# Reading an Acidic Helix and a Lysine Loop: An Antibody Case Study

The most distinctive residue of this site is a lysine in a loop of the target, faced by three neighboring aspartates of the antibody light chain. Close by, a helix presents two glutamates and a tyrosine to the heavy chain.

The target is an HTH deoR-type domain-containing protein from Treponema. The binder is an antibody Fv. Every structure and every binding effect described here is computed from predicted structures, not measured.

Target sequence: MKKLNAQERVFEIIELLYAHQVSGLNNKELATLLKTTEANVCRDMAVFERYGYVARNSQYRWRLSPKFGGIAGHIMRAFQQAKLEIAREEAEYASAMQ

Starting design: VH: EVQLVESGGNLVQPGGSLRLSCEVSGFPLGQAAMSWVRQAPGQGLEWLSIIKPFGRTYYAESVKDRFTISRPDSKNTLYLQMNSLRAEDTGTYFCARVDLLLRYAMAVWGQGTTVTVSS VL: DIQMTQSPSSLSASVGDRVTITCQASQDIDDDLNWYQQKPGKAPKLLIYGATNLHTGVSSKFSGSGSGTHFTLTISSLQPEDIATYYCQQNDDYPWSFGGGTKVEIK

Co-folded model of the target and the binder:
């Protein structure tokens, strides 16, 4: 893997944590895998944590936050509601066609 | 124990389509990085494609827009959909598990399945 | 795209010989180079990852070195079971690519 800038590291960290969601990864492991310093990882993870996208497990290792599940759930509910509204609108036109 | 078993290799005419399967066991496929590699008869290895843990894909230029790597969530099977097949696509096709902790090396390989494209 | 040039394309050596295979990249790939062994009729097997790291379960007779554009695989004492074709592979940037292979035989 070629060296990543700070923005690119964000996306690769998501990939790595997803692949290791059960065990988690610590800062040293992330730094090795990203070919960067622990200082950079520390700064990256501080931002992830501040915005609520990562959490520590019981072994004090990083994993993706349940927030990812919440976002997906809200998106799916939004689509389901739109589908119901479209169906109601179509029924109004069908009723008027009588 | 980790195992990969390819299947679906067959004789097909140029312009035809074929879907290869790679059935996995011993690890959860849905979060794995997986790759396809082929080898023409008597030739070297050619990397074809990867699917990364979060689903992003990359392809070799020789197969881009013709081949599609996928792993549907409800199955324990990796696929390679091959369309617009050409004679130069003839070879043995291997699936491999890419290990992120081994710096994305292809650490586990299947036995291969043979595809022949001829008139 | 990154081209990998492997040499020699084939070699023949005696049992016990030290064998060196080289691989050259068309651009700097840091240490993002892997080595594979393929025996006739078999799938490839990972030997070395990240230019120098021996994969678990692989004999310590194999060693890798290099970074940047020039890499070597060394077999410290060639044995009959090492008859195979050896491939280098870069995974620095997509698309990934293999070298042309080195076929190793016993005299």
């Amino acid at each position: 893997m070629k060296k990543l800038n700070a923005q690119e590291r964000v996306f690769e960290i998501i990939e790595l944590l997803y692949a290791h969601q059960v065990s988690g990864l610590n800062n040293k492991e992330l730094a090795t895998l990203l070919k960067t310093t622990e200082a950079n990882v520390c700064r990256d993870m501080a931002v992830f944590e501040r915005y609520g996208y990562v959490a520590r497990n019981s072994q004090y290792r990083w994993r993706l936050s349940p927030k990812f599940g919440g976002i997906a759930g809200h998106i799916m509910r939004a689509f389901q509601q739109a589908k119901l509204e479209i169906a109601r609108e179509e029924a109004e036109y069908a009723s008027a066609m009588q | 124990e980790v195992q990969l078993v390819e299947s679906g290799g067959n004789l097909v005419q140029p312009g035809g389509s074929l879907r290869l399967s790679c059935e996995v066991s011993g690890f959860p496929l849905g979060q794995a990085a997986m790759s396809w590699v082929r080898q023409a008869p008597g030739q070297g290895l050619e990397w074809l494609s990867i699917i990364k843990p979060f689903g992003r894909t990359y392809y070799a230029e020789s197969v881009k827009d013709r081949f599609t790597i996928s792993r549907p969530d409800s199955k324990n099977t990796l696929y390679l959909q091959m369309n617009s097949l050409r004679a130069e696509d003839t070879g043995t096709y291997f699936c491999a598990r890419v290990d992120l902790l081994l710096r994305y090396a292809m650490a586990v390989w299947g036995q291969g399945t043979t595809v022949t494209v001829s008139s | 795209d990154i081209q990998m040039t492997q040499s020699p394309s084939s070699l023949s050596a005696s049992v016990g010989d030290r064998v060196t295979i080289t691989c050259q990249a068309s651009q700097d790939i840091d240490d993002d180079l892997n080595w594979y062994q393929q025996k006739p009729g078999k799938a490839p097997k990972l030997l070395i990852y990240g230019a120098t790291n021996l994969h678990t379960g692989v004999s310590s007779k194999f060693s890798g070195s290099g970074s940047g554009t020039h890499f070597t695989l060394t077999i410290s004492s060639l044995q009959p079971e090492d008859i195979a074709t050896y491939y280098c592979q870069q995974n620095d940037d997509y698309p990934w690519s293999f070298g042309g292979g080195t076929k190793v035989e016993i005299k």

Binder residues carry the prefix H: or L:, and target residues carry none. Numbering runs sequentially along each chain shown.

The lysine is K35, in salt bridges with L:D30, L:D31 and L:D32. The helix offers E12, E15 and Y18: H:K52 pairs with E12, while H:P53 and H:F54 pack on Y18. L:D93 pairs with K2 near the target's N-terminus. The starting design is the first current lead.

## 1. H:L101T and L:D92K

H:L101, in CDR-H3, packs on H20 and L33. L:D92, in CDR-L3, packs on K2 and shares a backbone-backbone hydrogen bond with it. For this variant, predicted affinity is decreased relative to the current lead, which stays in place. Neither new side chain can be placed reliably in the model. A likely factor is charge, since L:K92 brings a positive group toward the positive K2, but the effect of H:L101T is not separated.

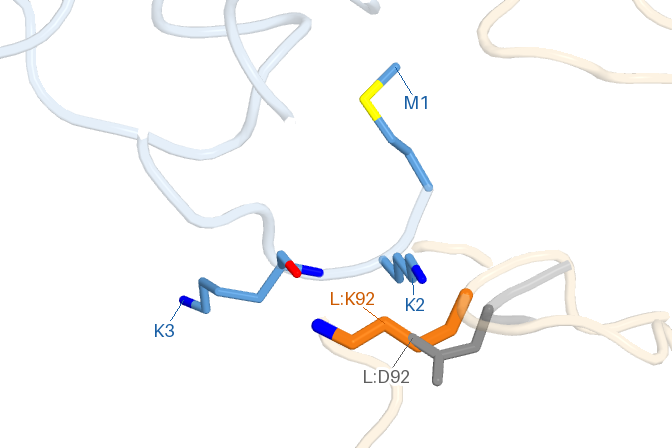
Close-up of L:D92K near target M1, K2 and K3, with the old side chain gray, the new one orange and the target's residues blue. These views use one predicted model apiece and draw its polar contacts as dashes; only those that persist from model to model count as bonds in the text.

## 2. H:F54L and H:R56Y

Both positions are in CDR-H2. H:F54 packs on Y18 and makes a backbone hydrogen bond to E15; H:R56 only grazes E15. The variant is probably a better binder, by prediction, and both mutations enter the current lead. H:L54 keeps the backbone bond and packs on I14, E15 and Y18, while H:Y56 packs on E15. H:Y104 also gains packing on E12. The broader nonpolar contact with the helix may help, though the two mutations cannot be credited separately.

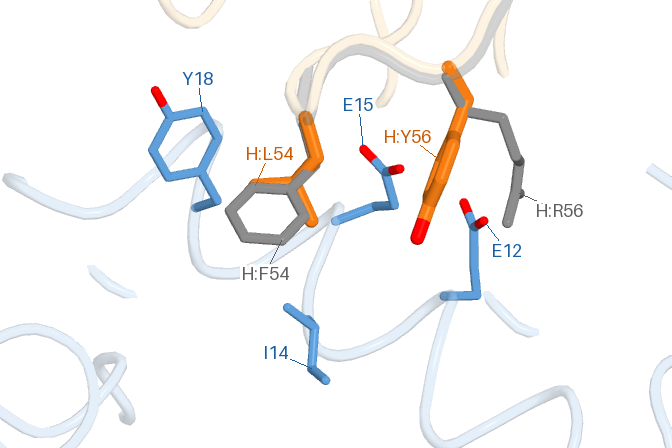
Close-up of H:F54L and H:R56Y with target E12, I14, E15 and Y18.

## 3. H:R103S and H:Y104R

In CDR-H3, H:R103 sits near K35 with the same charge, and H:Y104 packs on E12 and hydrogen-bonds to it. The pair is worth a look, because it is predicted not to move binding to the target; the current lead stays. H:S103 has no lasting contact. H:R104 packs on M1 and forms a salt bridge with E12, so one polar link to that acid replaces another, which may explain the balance. Elsewhere, H:K52 gains a salt bridge with E15, H:P53 packs on E15, and H:L100 packs on H20.

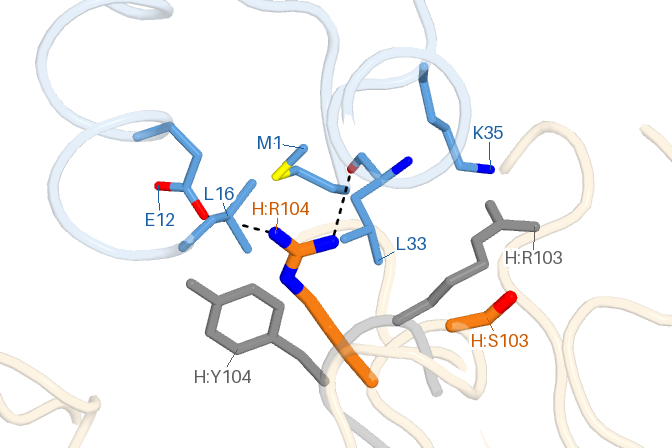
Close-up of H:Y104R and H:R103S with target M1, E12, L16, L33 and K35.

## 4. H:P53N and H:Y104H

H:P53, in CDR-H2, packs on Y18 and A19. H:Y104 again begins with its packing and hydrogen bond on E12. Binding after the two mutations is predicted to be weaker, and the current lead stays. H:N53 gains a backbone hydrogen bond to E15 and still packs on Y18, but loses A19. H:H104 packs on M1 and loses E12. Polar asparagine may suit A19 less well than proline, but the pair leaves the cause open.

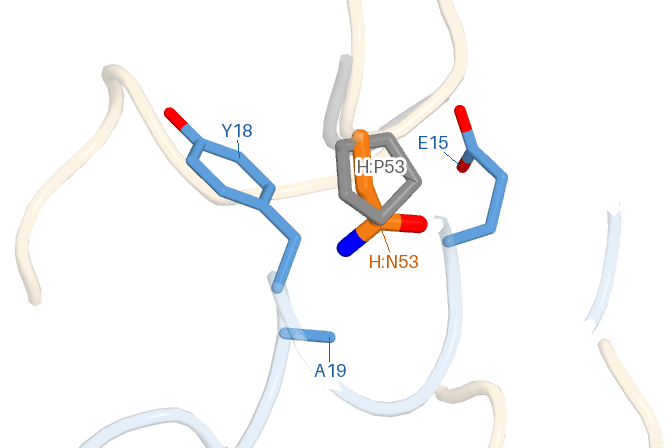
Close-up of H:P53N with target E15, Y18 and A19.

## 5. H:P53D and L:N91F

H:P53 packs on Y18 and A19, and L:N91, in CDR-L3, shares a backbone-backbone hydrogen bond with M1. In this variant, the bond with the target is predicted to be weaker than in the current lead, which stays. H:D53 packs on Y18 and makes a backbone hydrogen bond to E15, yet its negative side chain lies close to that same acid. This repulsion is a plausible cost. L:F91 keeps its backbone bond, but L:D93 loses its packing and salt bridge on K2, and H:Y104 its packing on E12.

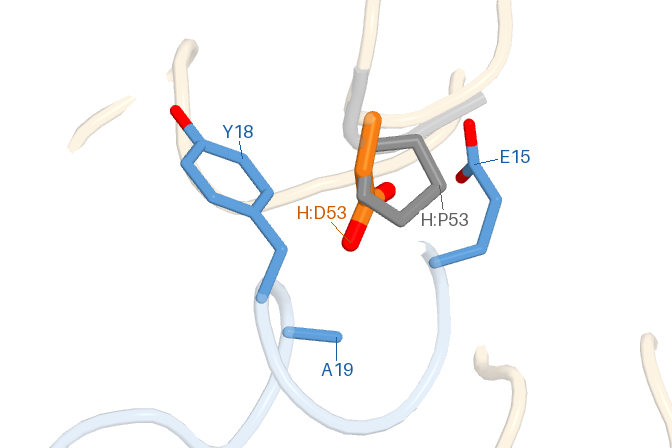
Close-up of H:P53D with target E15, Y18 and A19.

## 6. H:L100T and H:Y104R

H:L100, in CDR-H3, packs on L16; H:Y104 packs on E12 and hydrogen-bonds to it. Binding was evaluated for the pair, which by prediction neither helps nor hurts, so the current lead stays. H:T100 trades L16 for a hydrogen bond to H20, and H:R104 packs on M1 without reaching E12. H:K52 gains a salt bridge with E15 and H:P53 packs there, while H:L54 loses its backbone bond to E15 and H:L101 its packing on L33. Gains and losses seem to offset.

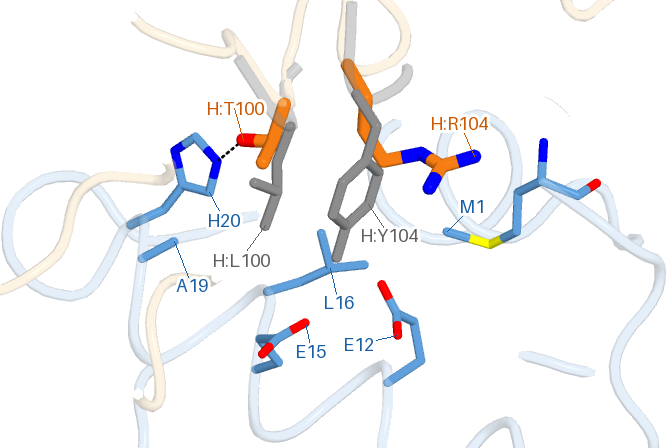
Close-up of H:L100T and H:Y104R with target M1, E12, E15, L16, A19 and H20.

## 7. H:K52R and L:D92W

H:K52, in CDR-H2, forms a salt bridge with E12 and packs on E15. L:D92 packs on K2 and shares a backbone-backbone hydrogen bond with it. Predicted affinity is increased relative to the current lead, and both mutations are carried forward. H:R52 now forms salt bridges with both E12 and E15. L:W92 keeps the backbone bond and packs on M1 as well as K2. H:P53 gains E15 and H:L100 gains H20, although H:L101 loses L33, H:Y104 its packing on E12 and L:D32 its packing on M1. Pairing one positive group with two acids may contribute.

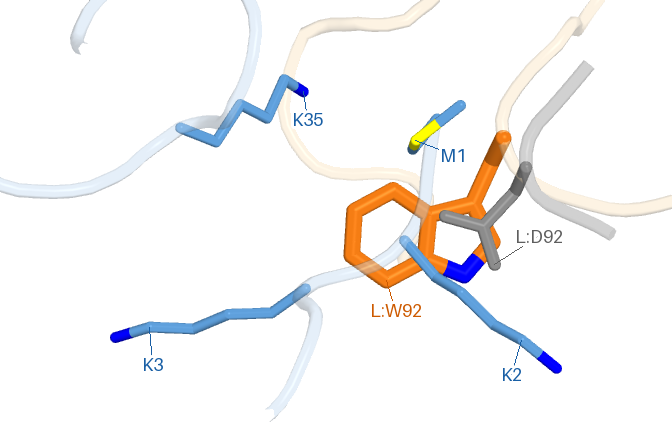
Close-up of L:D92W with target M1, K2, K3 and K35.

## 8. H:G30P and H:R52Y

H:G30, in CDR-H1, just brushes Y18. H:R52 holds its salt bridges with E12 and E15. The variant is probably a much worse binder, by prediction, and the current lead stays. The model places neither new residue with confidence. Tyrosine lacks the positive charge that answers the two glutamates, a likely part of the loss; the share due to proline is unknown.

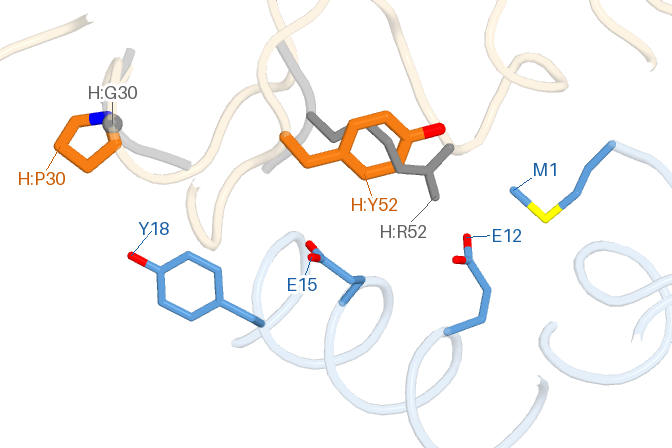
Close-up of H:R52Y and H:G30P with target M1, E12, E15 and Y18.

## 9. H:Q31L and H:R103L

H:Q31, in CDR-H1, packs on Y18, and H:R103 remains close to the like-charged K35. The pair is worth a look, because it is predicted to improve binding to the target; both mutations join the current lead. H:L31 packs on Y18 and also Q21. H:L103 touches T32 and L33 only lightly, and L:W92 gains packing on K35. Nonpolar leucine may suit the ring of Y18 better than glutamine, but H:R103L could equally matter.

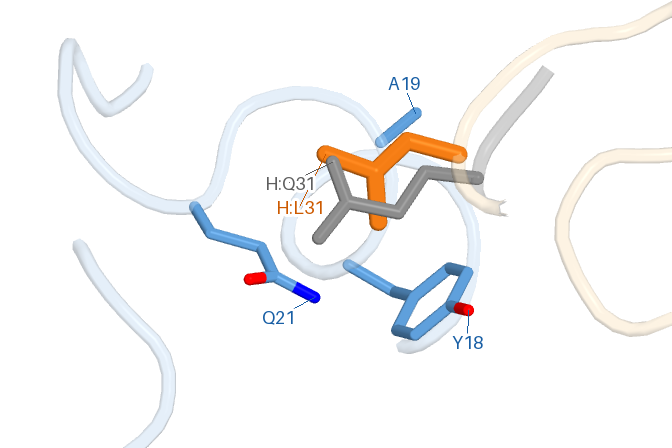
Close-up of H:Q31L with target Y18, A19 and Q21.

## 10. H:Y104D and L:D93S

H:Y104 now packs on M1 and hydrogen-bonds to E12. L:D93, in CDR-L3, packs on K2 and forms a salt bridge with it. Binding after these mutations is predicted to be weaker, so the current lead stays. H:D104 finds no stable partner, and L:S93 merely skims K2. H:L101 and H:L103 gain L33, and L:N91 a backbone bond with M1, but H:L54 loses its backbone bond to E15, H:L100 loses H20 and L:W92 loses K35. Uncharged serine cannot replace the salt bridge to K2, one probable cost.

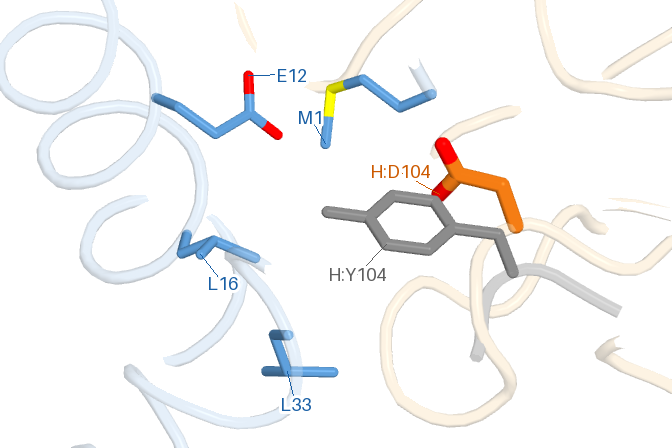
Close-up of H:Y104D with target M1, E12, L16 and L33.

## 11. H:L54F and H:L101I

H:L54 packs on I14, E15 and Y18, with a backbone hydrogen bond to E15; H:L101 packs on H20. In this variant, the bond with the target is predicted to be weaker than in the current lead, which stays. H:F54 retains every one of those contacts. H:I101 makes only light contact with H20, L25 and L33, and L:N91 gains a backbone bond with M1. The weaker hold on H20 is a clue, but the contacts do not fully explain the result.

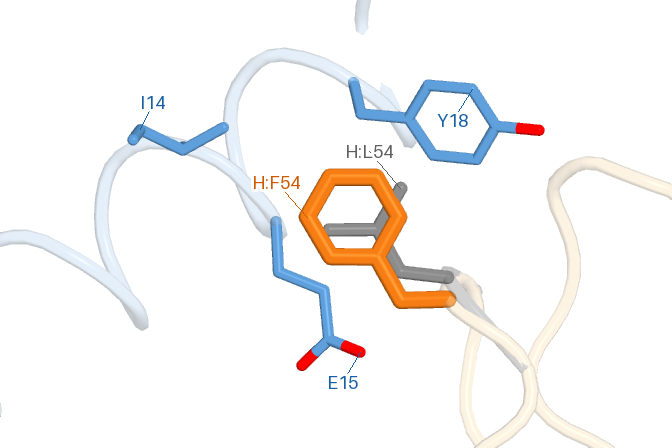
Close-up of H:L54F with target I14, E15 and Y18.

## 12. H:R52L and L:N91S

H:R52 bridges E12 and E15, while L:N91 barely meets M1. Binding was evaluated for the pair, which is predicted to hurt it badly; the current lead stays. H:L52 only skirts E15, and packing by H:P53 on E15 and H:L100 on H20 disappears. L:S91 gains a backbone-backbone bond with M1. The likeliest reason is that neutral leucine leaves both glutamates without their positive partner.

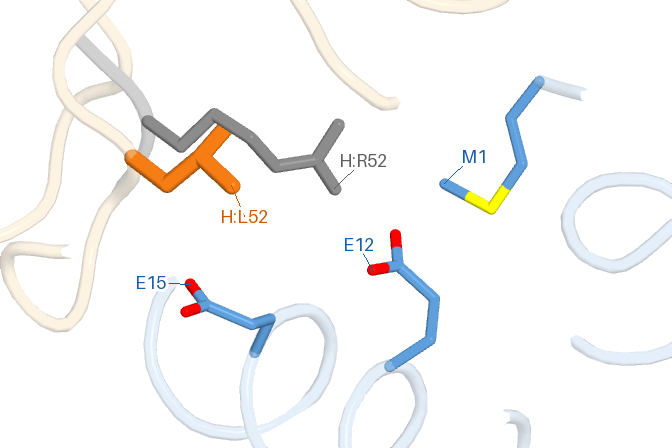
Close-up of H:R52L with target M1, E12 and E15.

## 13. H:R52S and H:P53F

H:R52 pairs with E12 and E15, and its neighbor H:P53 packs on E15, Y18 and A19. Predicted affinity is sharply decreased relative to the current lead, which stays. Neither replacement settles into a dependable position in the model. Serine, like the other neutral residues tried at H:52, cannot answer the acidic pair, though bulky H:F53 may share the blame.

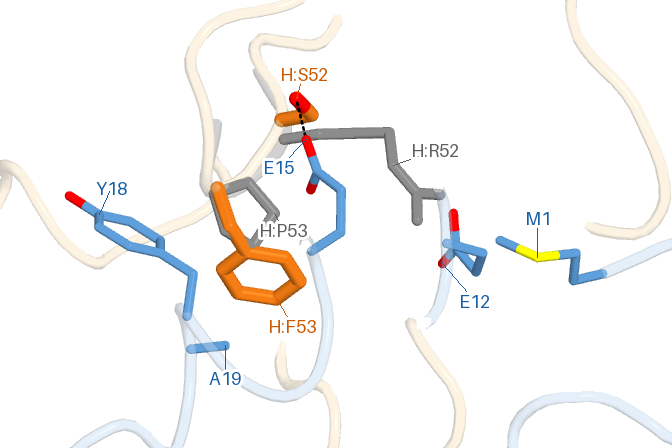
Close-up of H:P53F and H:R52S with target M1, E12, E15, Y18 and A19.

## 14. H:P53L and L:D30W

H:P53 packs on E15, Y18 and A19; L:D30, in CDR-L1, forms a salt bridge with K35. The variant is probably a far worse binder, by prediction, and the current lead stays. H:L53 keeps all three packing contacts and adds a backbone hydrogen bond to E15. L:W30 has no stable contact. H:L31 loses Q21, H:L100 loses H20 and L:W92 loses K35, while H:L101 gains L33 and L:N91 a backbone bond with M1. Loss of a negative partner for K35 is a reasonable suspect.

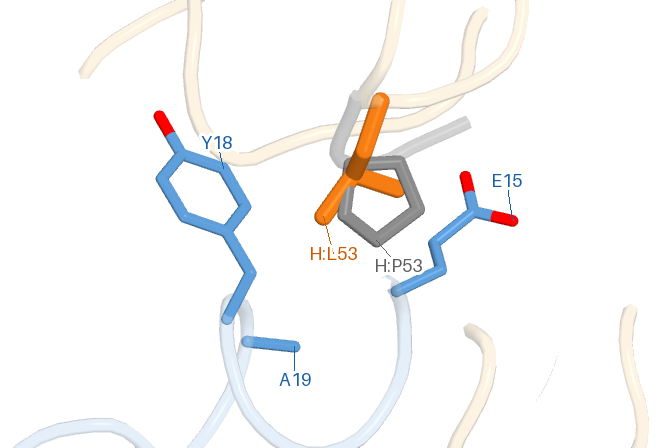
Close-up of H:P53L with target E15, Y18 and A19.

## 15. H:P53A, H:Y56R, H:L100Y and H:L101M

H:P53 packs on E15, Y18 and A19, H:Y56 grazes E15, H:L100 packs on L16 and H20, and H:L101 packs on H20. This combination is worth a look, because it is predicted to improve binding to the target; all four mutations enter the current lead. H:A53 packs on E15 and Y18 and adds a backbone hydrogen bond to E15, as H:L54 loses its own. H:Y100 hydrogen-bonds to E15 and packs on E15, L16, A19 and H20. H:M101 packs on H20, L25 and E29. H:R56, the starting residue restored, has no steady contact. H:Y104 gains a hydrogen bond to the backbone of L33. The larger H:Y100 may account for some of the gain, but four mutations arrive together.

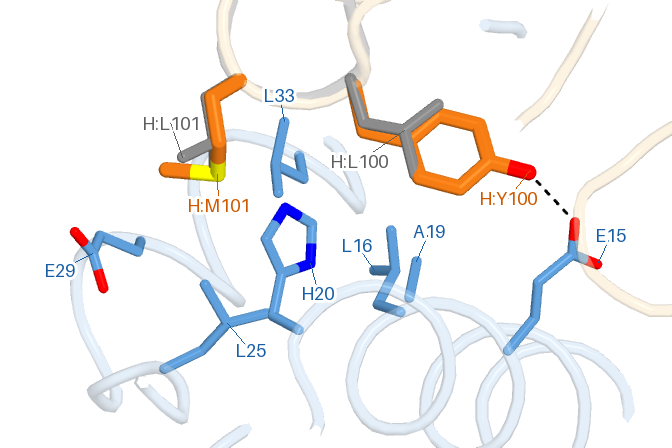
Close-up of H:L100Y and H:L101M with target E15, L16, A19, H20, L25, E29 and L33.

## The overall best

The last variant is the overall best, with predicted binding far stronger than that of the starting design.

Final design: VH: EVQLVESGGNLVQPGGSLRLSCEVSGFPLGLAAMSWVRQAPGQGLEWLSIIRALGRTYYAESVKDRFTISRPDSKNTLYLQMNSLRAEDTGTYFCARVDYMLLYAMAVWGQGTTVTVSS VL: DIQMTQSPSSLSASVGDRVTITCQASQDIDDDLNWYQQKPGKAPKLLIYGATNLHTGVSSKFSGSGSGTHFTLTISSLQPEDIATYYCQQNWDYPWSFGGGTKVEIK

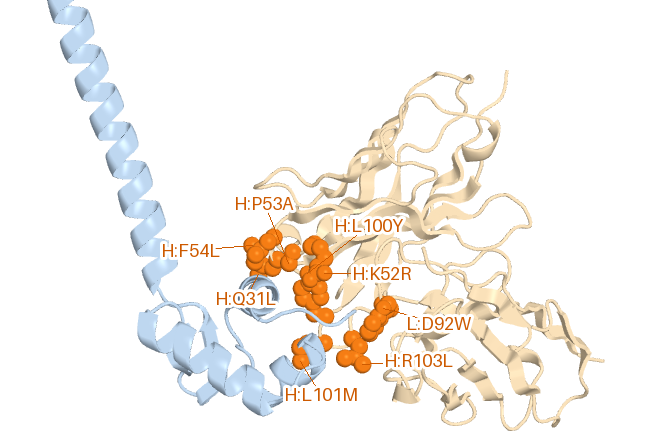
The whole final complex, with the target pale blue, the binder pale orange and the side chains that differ from the start shown as orange spheres.

## What this target wants from a binder

The predictions favor a positive side chain at H:52, facing E12 and E15. Arginine serves in the final design, and tyrosine, leucine and serine each accompany a large predicted loss, always with a second mutation present.

Beside it, H:53 seems to want something small: alanine sits in the best design, while asparagine, aspartate, phenylalanine and leucine all appear in weaker pairs. Aspartate carries the added risk of repelling E15. At H:54, leucine is favored over phenylalanine in both directions tested, though never alone. Leucine at H:31 suits Y18.

In CDR-H3, the predictions favor tyrosine at H:100 and methionine at H:101, spread over the helix and H20, with credit shared among four mutations. Tyrosine at H:104 is a sound choice: arginine is tolerated in two pairs, while histidine and aspartate accompany losses. At H:103, a positive charge near K35 looks dispensable.

On the light chain, the predictions favor keeping aspartates at L:30, L:31 and L:32 for K35, although only L:30 is tested, and an acid at L:93 for K2. Tryptophan at L:92 adds packing on M1, K2 and K35; lysine there is best avoided. In short, meet the acidic helix with positive charge and compact nonpolar groups, meet the lysines with acids, and avoid placing like charges together.